# Substitutions in a helical minibinder against antitoxin YobK

Target, antitoxin YobK from Bacillota: MNNRIVDMIKKYGEENDFYGRINEDDIKLVEHRLGMIFPESYRCFIRNYGSGGICGVEILGIENKDNPSVICGTQRYRKLGLETGCIVIEDLGEFIMCIDTNDRDKIIRWDRINKNKEYRYNDFYEYLIDTFQEAIDNWD

Starting binder, 66 residues: MKELFREQRKALYKIIYELYKAIRFYQKLGDSPESKEAIRELEELIDIAKELVLEIAKADAAASEN

Folding the sequences together gives this model.
């Protein structure tokens, strides 16, 4: 796990910010259900934290085998026009943040209103650092 | 109107955050029927809040085009 992300969670994390650890077999089952392979950075996040975030950030992931939030989120937005190959990792309402497995696992922002995608980050850790830092800076 | 729209979405995101923490509280209590029902109700509230965020975003976008 990236050391800066770990330090942010230690300093700013609150009770129930994260679900908790998820074993590798459960992660593999979720990948199988989605028909997709998670990048190692996202897999590592799920393995250590499951799902959640700090300071109001909510990253989708795995909480149980029946209805993992990453599956529910990805399936929901595929039905609403999100292209196949995107893993939905955050639902901000208007904007949907995704891992684009069709383009080297880059992080895109999908605009739910106009159905446009915009490339934003090179990988999941880059996004998580930025969104956690922004949330920390703006947290009342 | 743009500042009002921003404040409305900010308030909704704070509500959503508390709802997610409540879900995790119940998830950690175990798989009782009571916990499962509480989680289901909280998930419905989050869905409503996120749809409100989207409606506010649409209103904001419409106001910005004038």
């Amino acid at each position: 796990m990236n050391n800066r992300i770990v330090d942010m969670i230690k300093k700013y994390g609150e009770e129930n910010d994260f679900y908790g650890r998820i074993n590798e077999d459960d992660i593999k089952l979720v990948e199988h259900r989605l028909g997709m392979i998670f990048p190692e950075s996202y897999r590592c996040f799920i393995r250590n934290y499951g799902s959640g975030g700090i300071c109001g950030v909510e990253i989708l992931g795995i909480e149980n085998k029946d209805n993992p939030s990453v599956i529910c989120g990805t399936q929901r937005y595929r039905k609403l026009g999100l292209e196949t190959g995107c893993i939905v990792i955050e639902d901000l309402g208007e904007f949907i943040m995704c891992i684009d497995t069709n383009d080297r696992d880059k992080i895109i922002r999908w605009d739910r209103i106009n159905k446009n995608k915009e490339y934003r980050y090179n990988d999941f850790y880059e996004y998580l650092i930025d969104t956690f830092q922004e949330a920390i800076d703006n947290w009342d | 109107m743009k500042e009002l729209f921003r404040e409305q979405r900010k308030a909704l995101y704070k509500i959503i955050y508390e709802l997610y923490k409540a879900i995790r509280f119940y998830q950690k209590l175990g798989d009782s029927p009571e916990s499962k029902e509480a989680i289901r109700e909280l998930e419905e509230l989050i869905d409503i809040a996120k749809e409100l965020v989207l409606e506010i975003a649409k209103a904001d976008a419409a106001a910005s085009e004038n």

The site consisted mostly of acidic loops. Binder helix 1 ran past target E14 to Y19, G56, E58 and W139, while helix 2 faced target R76, D91 to E94, R112 and I113. All structures and binding effects described here were computed, and none was measured.

Each mutant was made from the template, the best design so far, and only improvements were carried forward. Below, substituted residues belong to the binder and their contact partners to the target.

## Y17→F/K58→G

Y17 in helix 1 hydrogen-bonded to D17 and lay against G56 and W139; K58 in helix 2 touched I113. The mutant was predicted to underperform the template. F17 spread across the loop around G56 but lost the hydrogen bond, and G58 left I113. Either loss, or glycine's low helix propensity, could have been responsible.

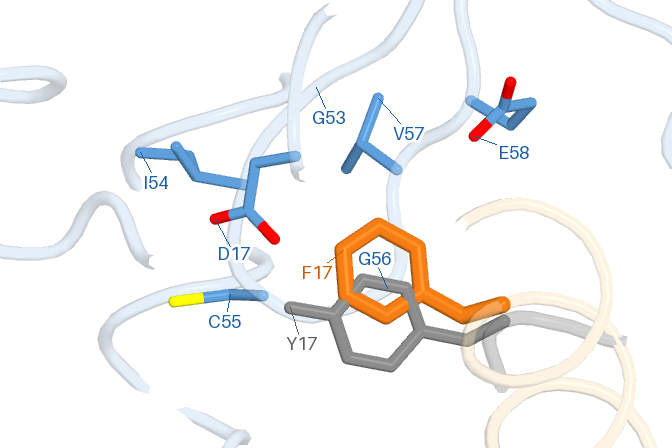
Y17→F near target D17 and G56, with the old side chain gray, the new one orange and target residues blue. Here and below, any dashes link polar atoms that lie close in one sampled model; a bond that most other predictions lack is treated as absent in the text.

## R6→K

R6 in helix 1 had no lasting target contact. The mutant was expected to bind just as tightly as the template. K6 also stayed clear, presumably making this charge-preserving swap harmless.

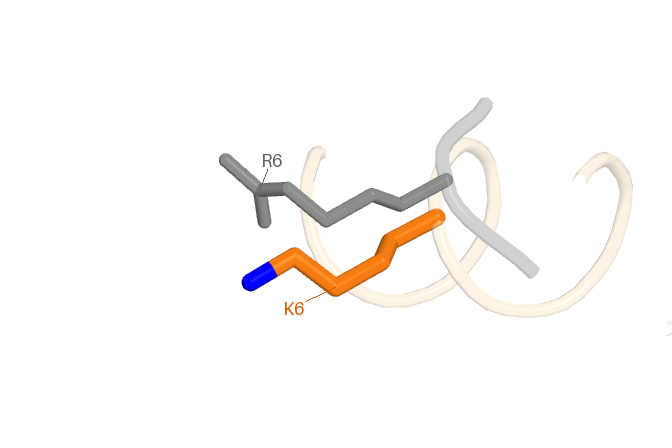
R6→K, with no target residue close enough to draw.

## K14→D/R24→H

In helix 1, K14 grazed D140. R24 lay along N16 to Y19, hydrogen-bonded to that loop's backbone and formed a salt bridge with E58. Following these substitutions, predicted binding was far weaker, and no reliable pose emerged. Removing two positive charges and adding a negative one probably suited the acidic surface poorly.

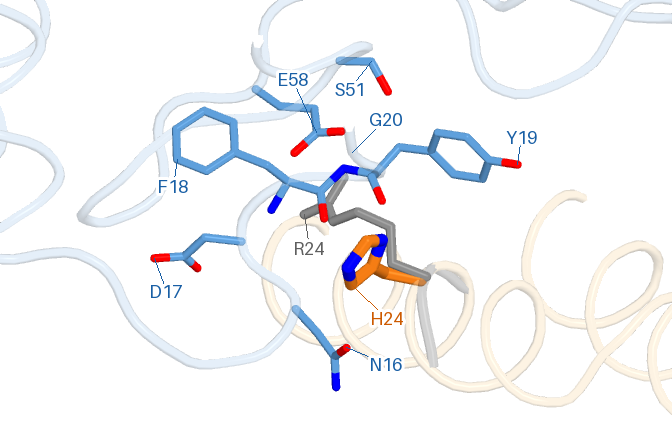
R24→H overlaid on the template pose, near target N16 to Y19 and E58.

## Y13→R/Y17→A

Y13 in helix 1 rested on L92 and hydrogen-bonded to its backbone; Y17 engaged D17, G56 and W139. The modelled interface bound about as well as before. R13 brushed W139, and A17 still touched it. New bonds from binder K14 to the W139 backbone and binder K21 to D17 may have offset the missing rings.

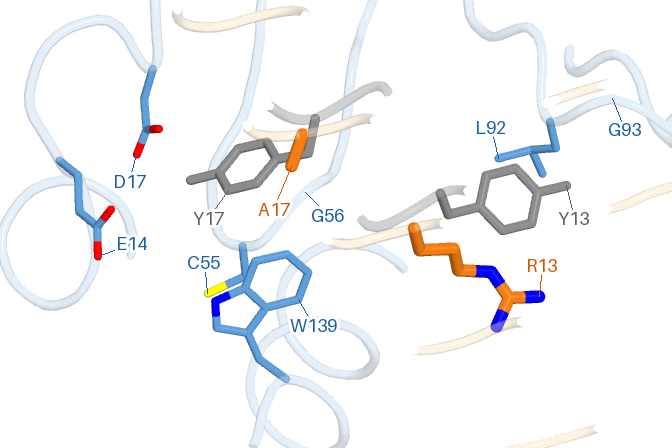
Y13→R/Y17→A near target D17, L92 and W139.

## R24→K

R24 paired with E58 and hydrogen-bonded to the backbones of N16 and D17. The mutant outperformed the template in prediction and replaced it. K24 lost those hydrogen bonds but kept the salt bridge and most of the packing, while binder K10 and K50 gained backbone bonds to N138 and D91, respectively. The slimmer cation may have let the helices settle better.

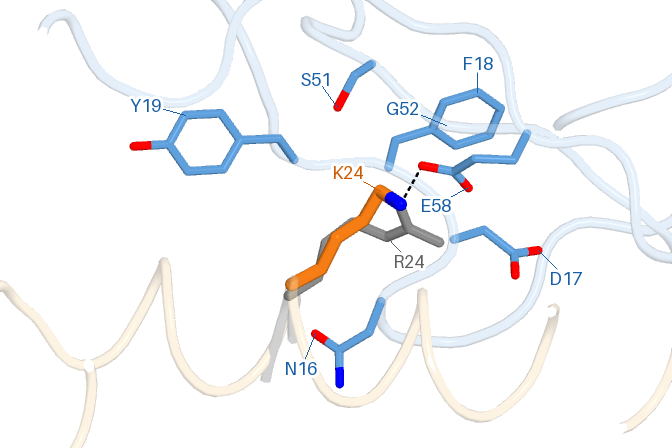
R24→K near target N16 to Y19 and E58.

## K21→H/Q27→R/E51→Y/L54→W

In helix 1, K21 formed a salt bridge with E14, and Q27 touched Y19 and E63. In helix 2, E51 paired with R112, and L54 met I113. The mutant was expected to bind far more weakly and could not be placed reliably. Losing both salt bridges while adding bulk was a plausible cause.

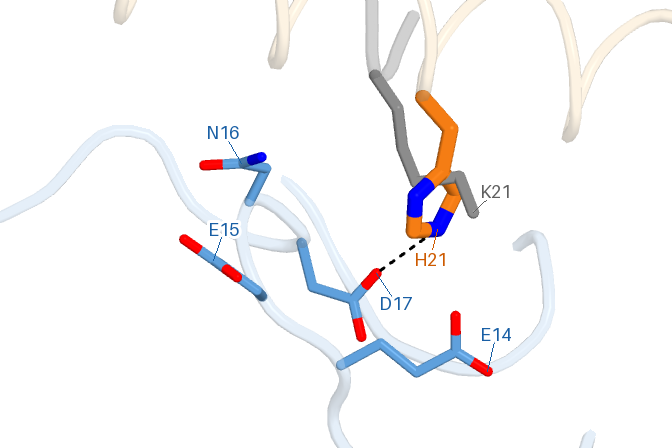
K21→H near target E14 to D17.

## R9→H/K24→V

R9 and K24 in helix 1 formed salt bridges with E94 and E58, respectively. After the substitutions, computed binding weakened. H9 made no lasting contact, V24 touched only N16 and F18, and binder K28 lost its hold on F18 and Y19. The missing charge pairs likely contributed.

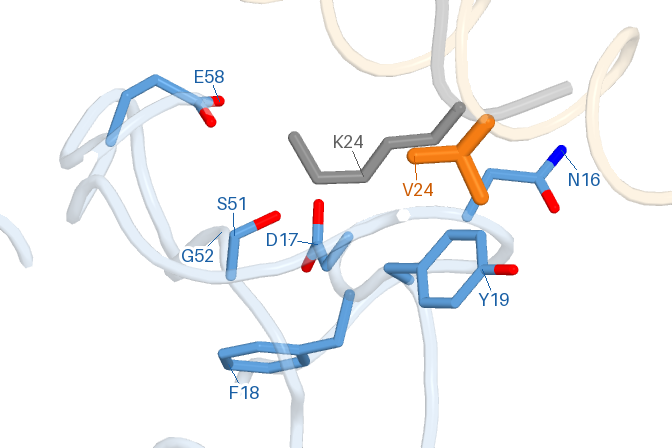
K24→V near target N16, F18 and E58.

## K14→A/K21→A/F25→N/D47→P

In helix 1, K14 touched W139, K21 paired with E14, and F25 grazed N16; D47 in helix 2 paired with R76. The interface was predicted to bind far worse, with no dependable pose. Two salt-bridge partners were gone, and proline may have distorted helix 2.

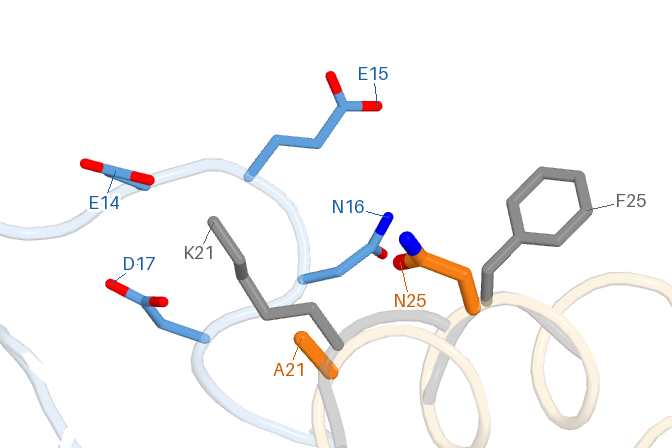
K21→A/F25→N overlaid on the template pose, near target E14 to D17.

## R9→K/K14→R

R9 paired with E94, and K14 lay against W139. The mutant was computed to outperform the template and succeeded it. Both contacts persisted, while binder K10 lost its bond to N138, so the contacts did not explain the gain.

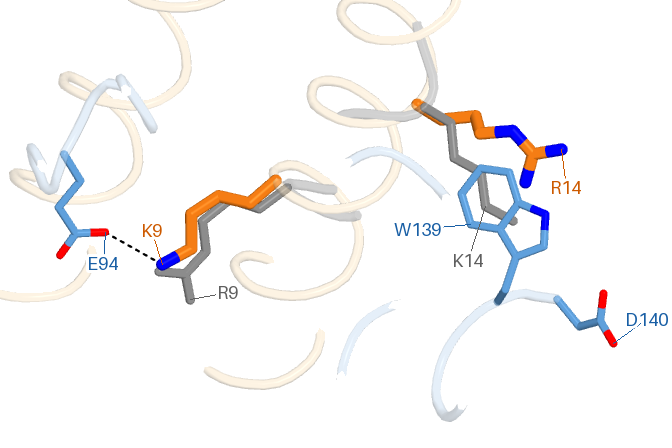
R9→K/K14→R near target E94, W139 and D140.

## S35→N

S35 in helix 2 had no regular target partner. The mutant was expected to bind about as tightly as the template. N35 found no partner either, consistent with a position outside the interface.

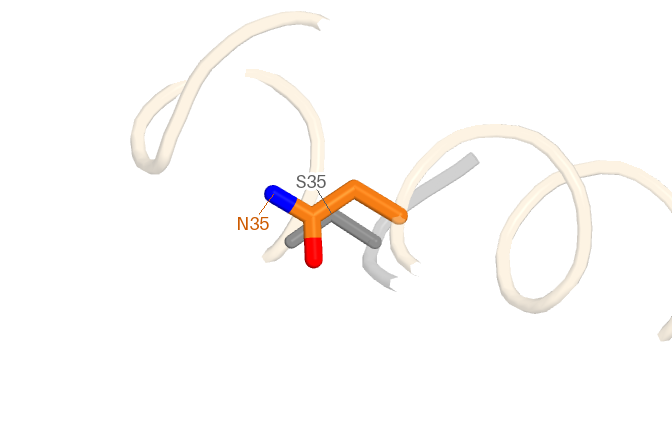
S35→N, with no target residue within drawing range.

## V53→I/A61→I

In helix 2, V53 brushed L92 and E94, while A61 made no lasting contact. With both substitutions, predicted binding strengthened, and the mutant became the template. I53 still made only light contact, but I61 reached I113. That added hydrophobic packing may have helped, although neither substitution was tested alone.

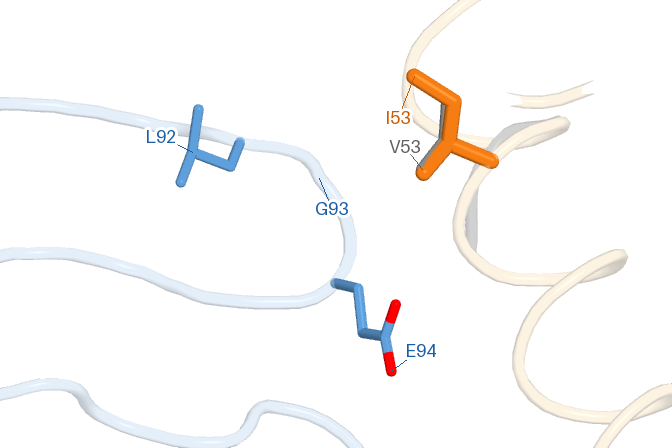
V53→I near target L92, G93 and E94.

## F5→Y/Y17→V

F5 in helix 1 lay off the interface; Y17 hydrogen-bonded to D17 and touched G56 and W139. The modelled interface bound worse. Y5 remained unengaged, V17 kept only G56, and binder R14 and K21 lost packing against W139 and N16, respectively. Unlike the earlier mutant carrying A17, this one gained no compensating bonds, which might explain the difference.

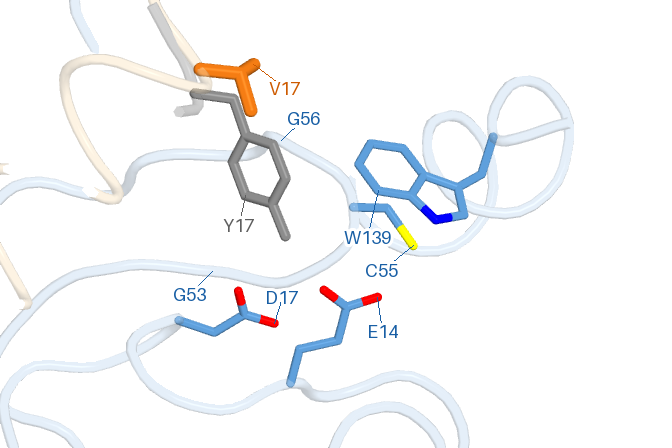
Y17→V near target D17, G56 and W139.

## Y17→T/K21→N/K50→H/I61→W

Y17 hydrogen-bonded to D17, and K21 paired with E14. In helix 2, K50 engaged both the side chain and backbone of D91, and I61 met I113. The mutant was predicted to fall far below the template, and its pose was uncertain. Several polar contacts were probably lost together.

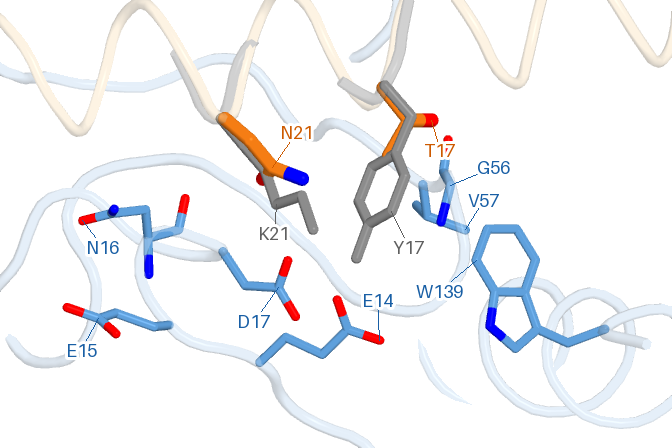
Y17→T/K21→N overlaid on the template pose, near target E14, D17 and W139.

## Y13→I/K21→T/K24→L/I53→V

Y13 bonded to the L92 backbone, K21 and K24 paired with E14 and E58, and I53 skimmed L92 to E94. Much weaker binding was expected, and no trustworthy pose was found. Stripping two more or less central lysines from a helix facing acidic loops was a likely cause.

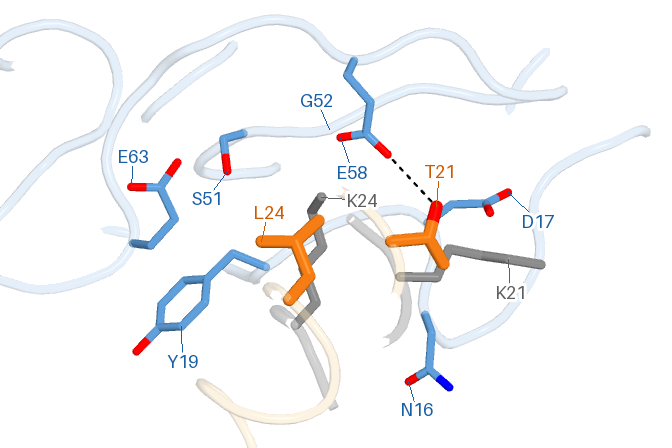
K21→T/K24→L near target N16, D17 and E58.

## K10→T/R14→V/Y17→S/K24→S

Along helix 1, K10 grazed N138, R14 touched W139, Y17 bonded to D17, and K24 paired with E58. Following these substitutions, computed binding fell sharply, leaving the pose unresolved. The short, neutral replacements presumably sacrificed both reach and electrostatic attraction.

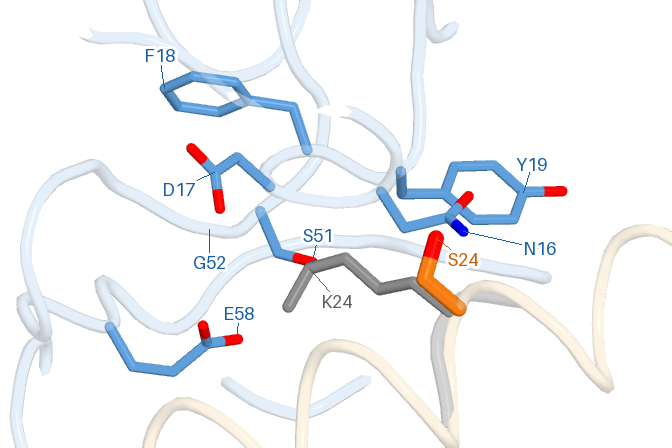
K24→S overlaid on the template pose, near target N16 to Y19 and E58.

## Y13→Q/R14→K/I16→V/K50→L

Y13 bonded to the L92 backbone, R14 touched W139, I16 in helix 1 had no lasting partner, and K50 paired with D91. The interface was predicted to bind better, and the mutant became the template.

Q13 preserved the backbone bond, and K14 stayed on W139. L50 gave up the polar bonds to D91 but still lay against D91 and G93. Binder Y17 gained contact with I54 and C55, and binder K24 with Y19. A closer overall fit may have outweighed the lost salt bridge, though no single substitution could be credited.

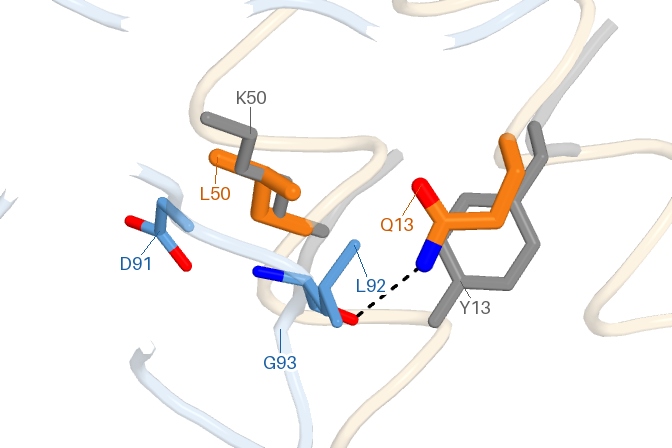
Y13→Q/K50→L near target D91, L92 and G93.

## Y20→R/Q27→E/L54→Q/A57→K

In helix 1, Y20 touched E58, and Q27 touched Y19 and E63. In helix 2, L54 rested on R112 and I113, and A57 on E94. The mutant greatly underperformed the template in prediction.

R20 still met E58, and E27 paired with K65 but sat near the like-charged E63. Q54 and K57 lost contact, as did the bonds from binder K9 to E94 and binder Q13 to L92. Lost packing and charge repulsion may both have contributed.

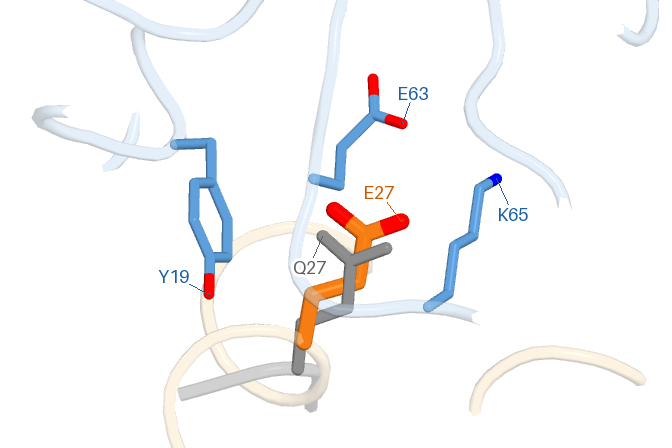
Q27→E near target Y19, E63 and K65.

## E51→R/A57→L

E51 formed salt bridges with R76 and R112, and A57 sat against E94. The mutant was expected to bind far more weakly. R51 lost both bridges and faced the positive R76, suggesting repulsion. L57 reached I113, but binder I61 left it and binder L50 left G93, perhaps because the added bulk shifted helix 2.

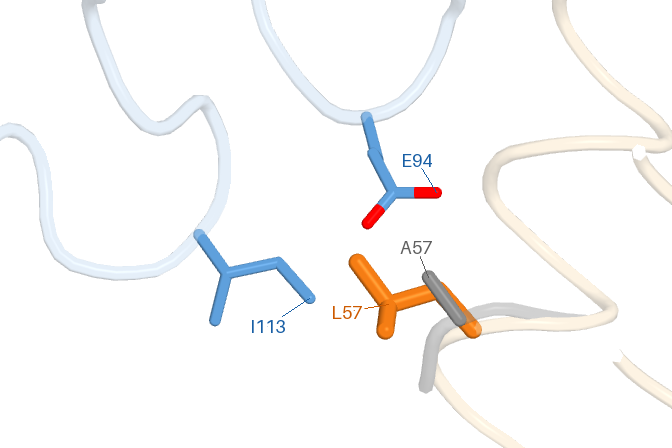
A57→L near target E94 and I113.

## L50→N/K58→G

L50 lay against D91 and G93, and K58 against I113. With these substitutions, modelled binding weakened. N50 retained only G93, and G58 scarcely reached I113. Reduced packing and two poorer helix formers were plausible causes.

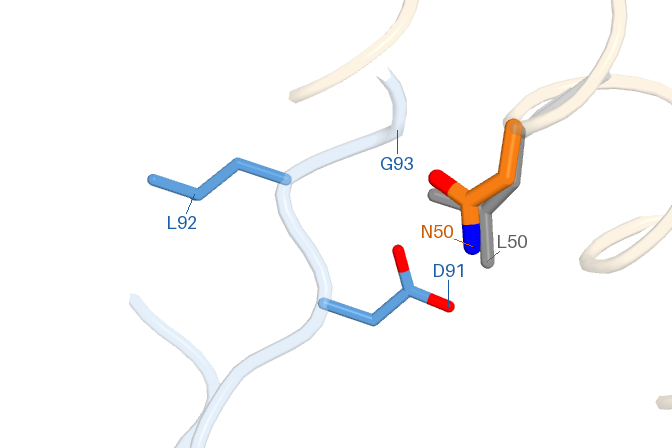
L50→N near target D91, L92 and G93.

## The final design and what YobK wants

The best design carried R9→K/Y13→Q/I16→V/R24→K/K50→L/V53→I/A61→I, with position 14 restored to lysine. Its interface was confidently modelled, and it was predicted to bind far better than the starting binder.

Final binder: MKELFREQKKALQKIVYELYKAIKFYQKLGDSPESKEAIRELEELIDIALELILEIAKADIAASEN

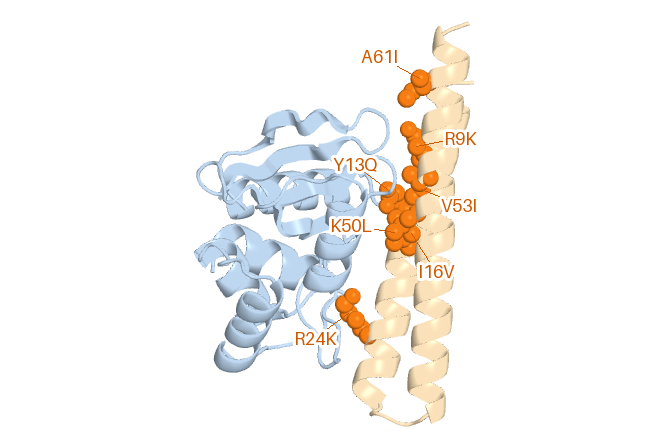
The final complex, with the target pale blue, the binder pale orange and side chains that differ from the start as orange spheres.

On helix 1, the predictions favored lysines at 9, 21 and 24, opposite target E94, E14 and E58. Lysine over arginine at 24 was the only gain isolated by a single substitution. Glutamine or tyrosine at 13 bonded to the L92 backbone, and tyrosine at 17 combined packing with a bond to D17, although one mutant replaced both tyrosines without evident cost. Binder Y20, Q27 and K28 completed this face.

On helix 2, the favored design kept acids at 47 and 51 against target arginines, nonpolar side chains at 50, 53, 54 and 61 along target D91 to G93 and I113, and a small alanine at 57.

The predictions argued against stripping positive charge from helix 1, reversing the charge at 51, enlarging 57, or putting proline at 47 or glycine at 58, though each of these warnings came from combined substitutions.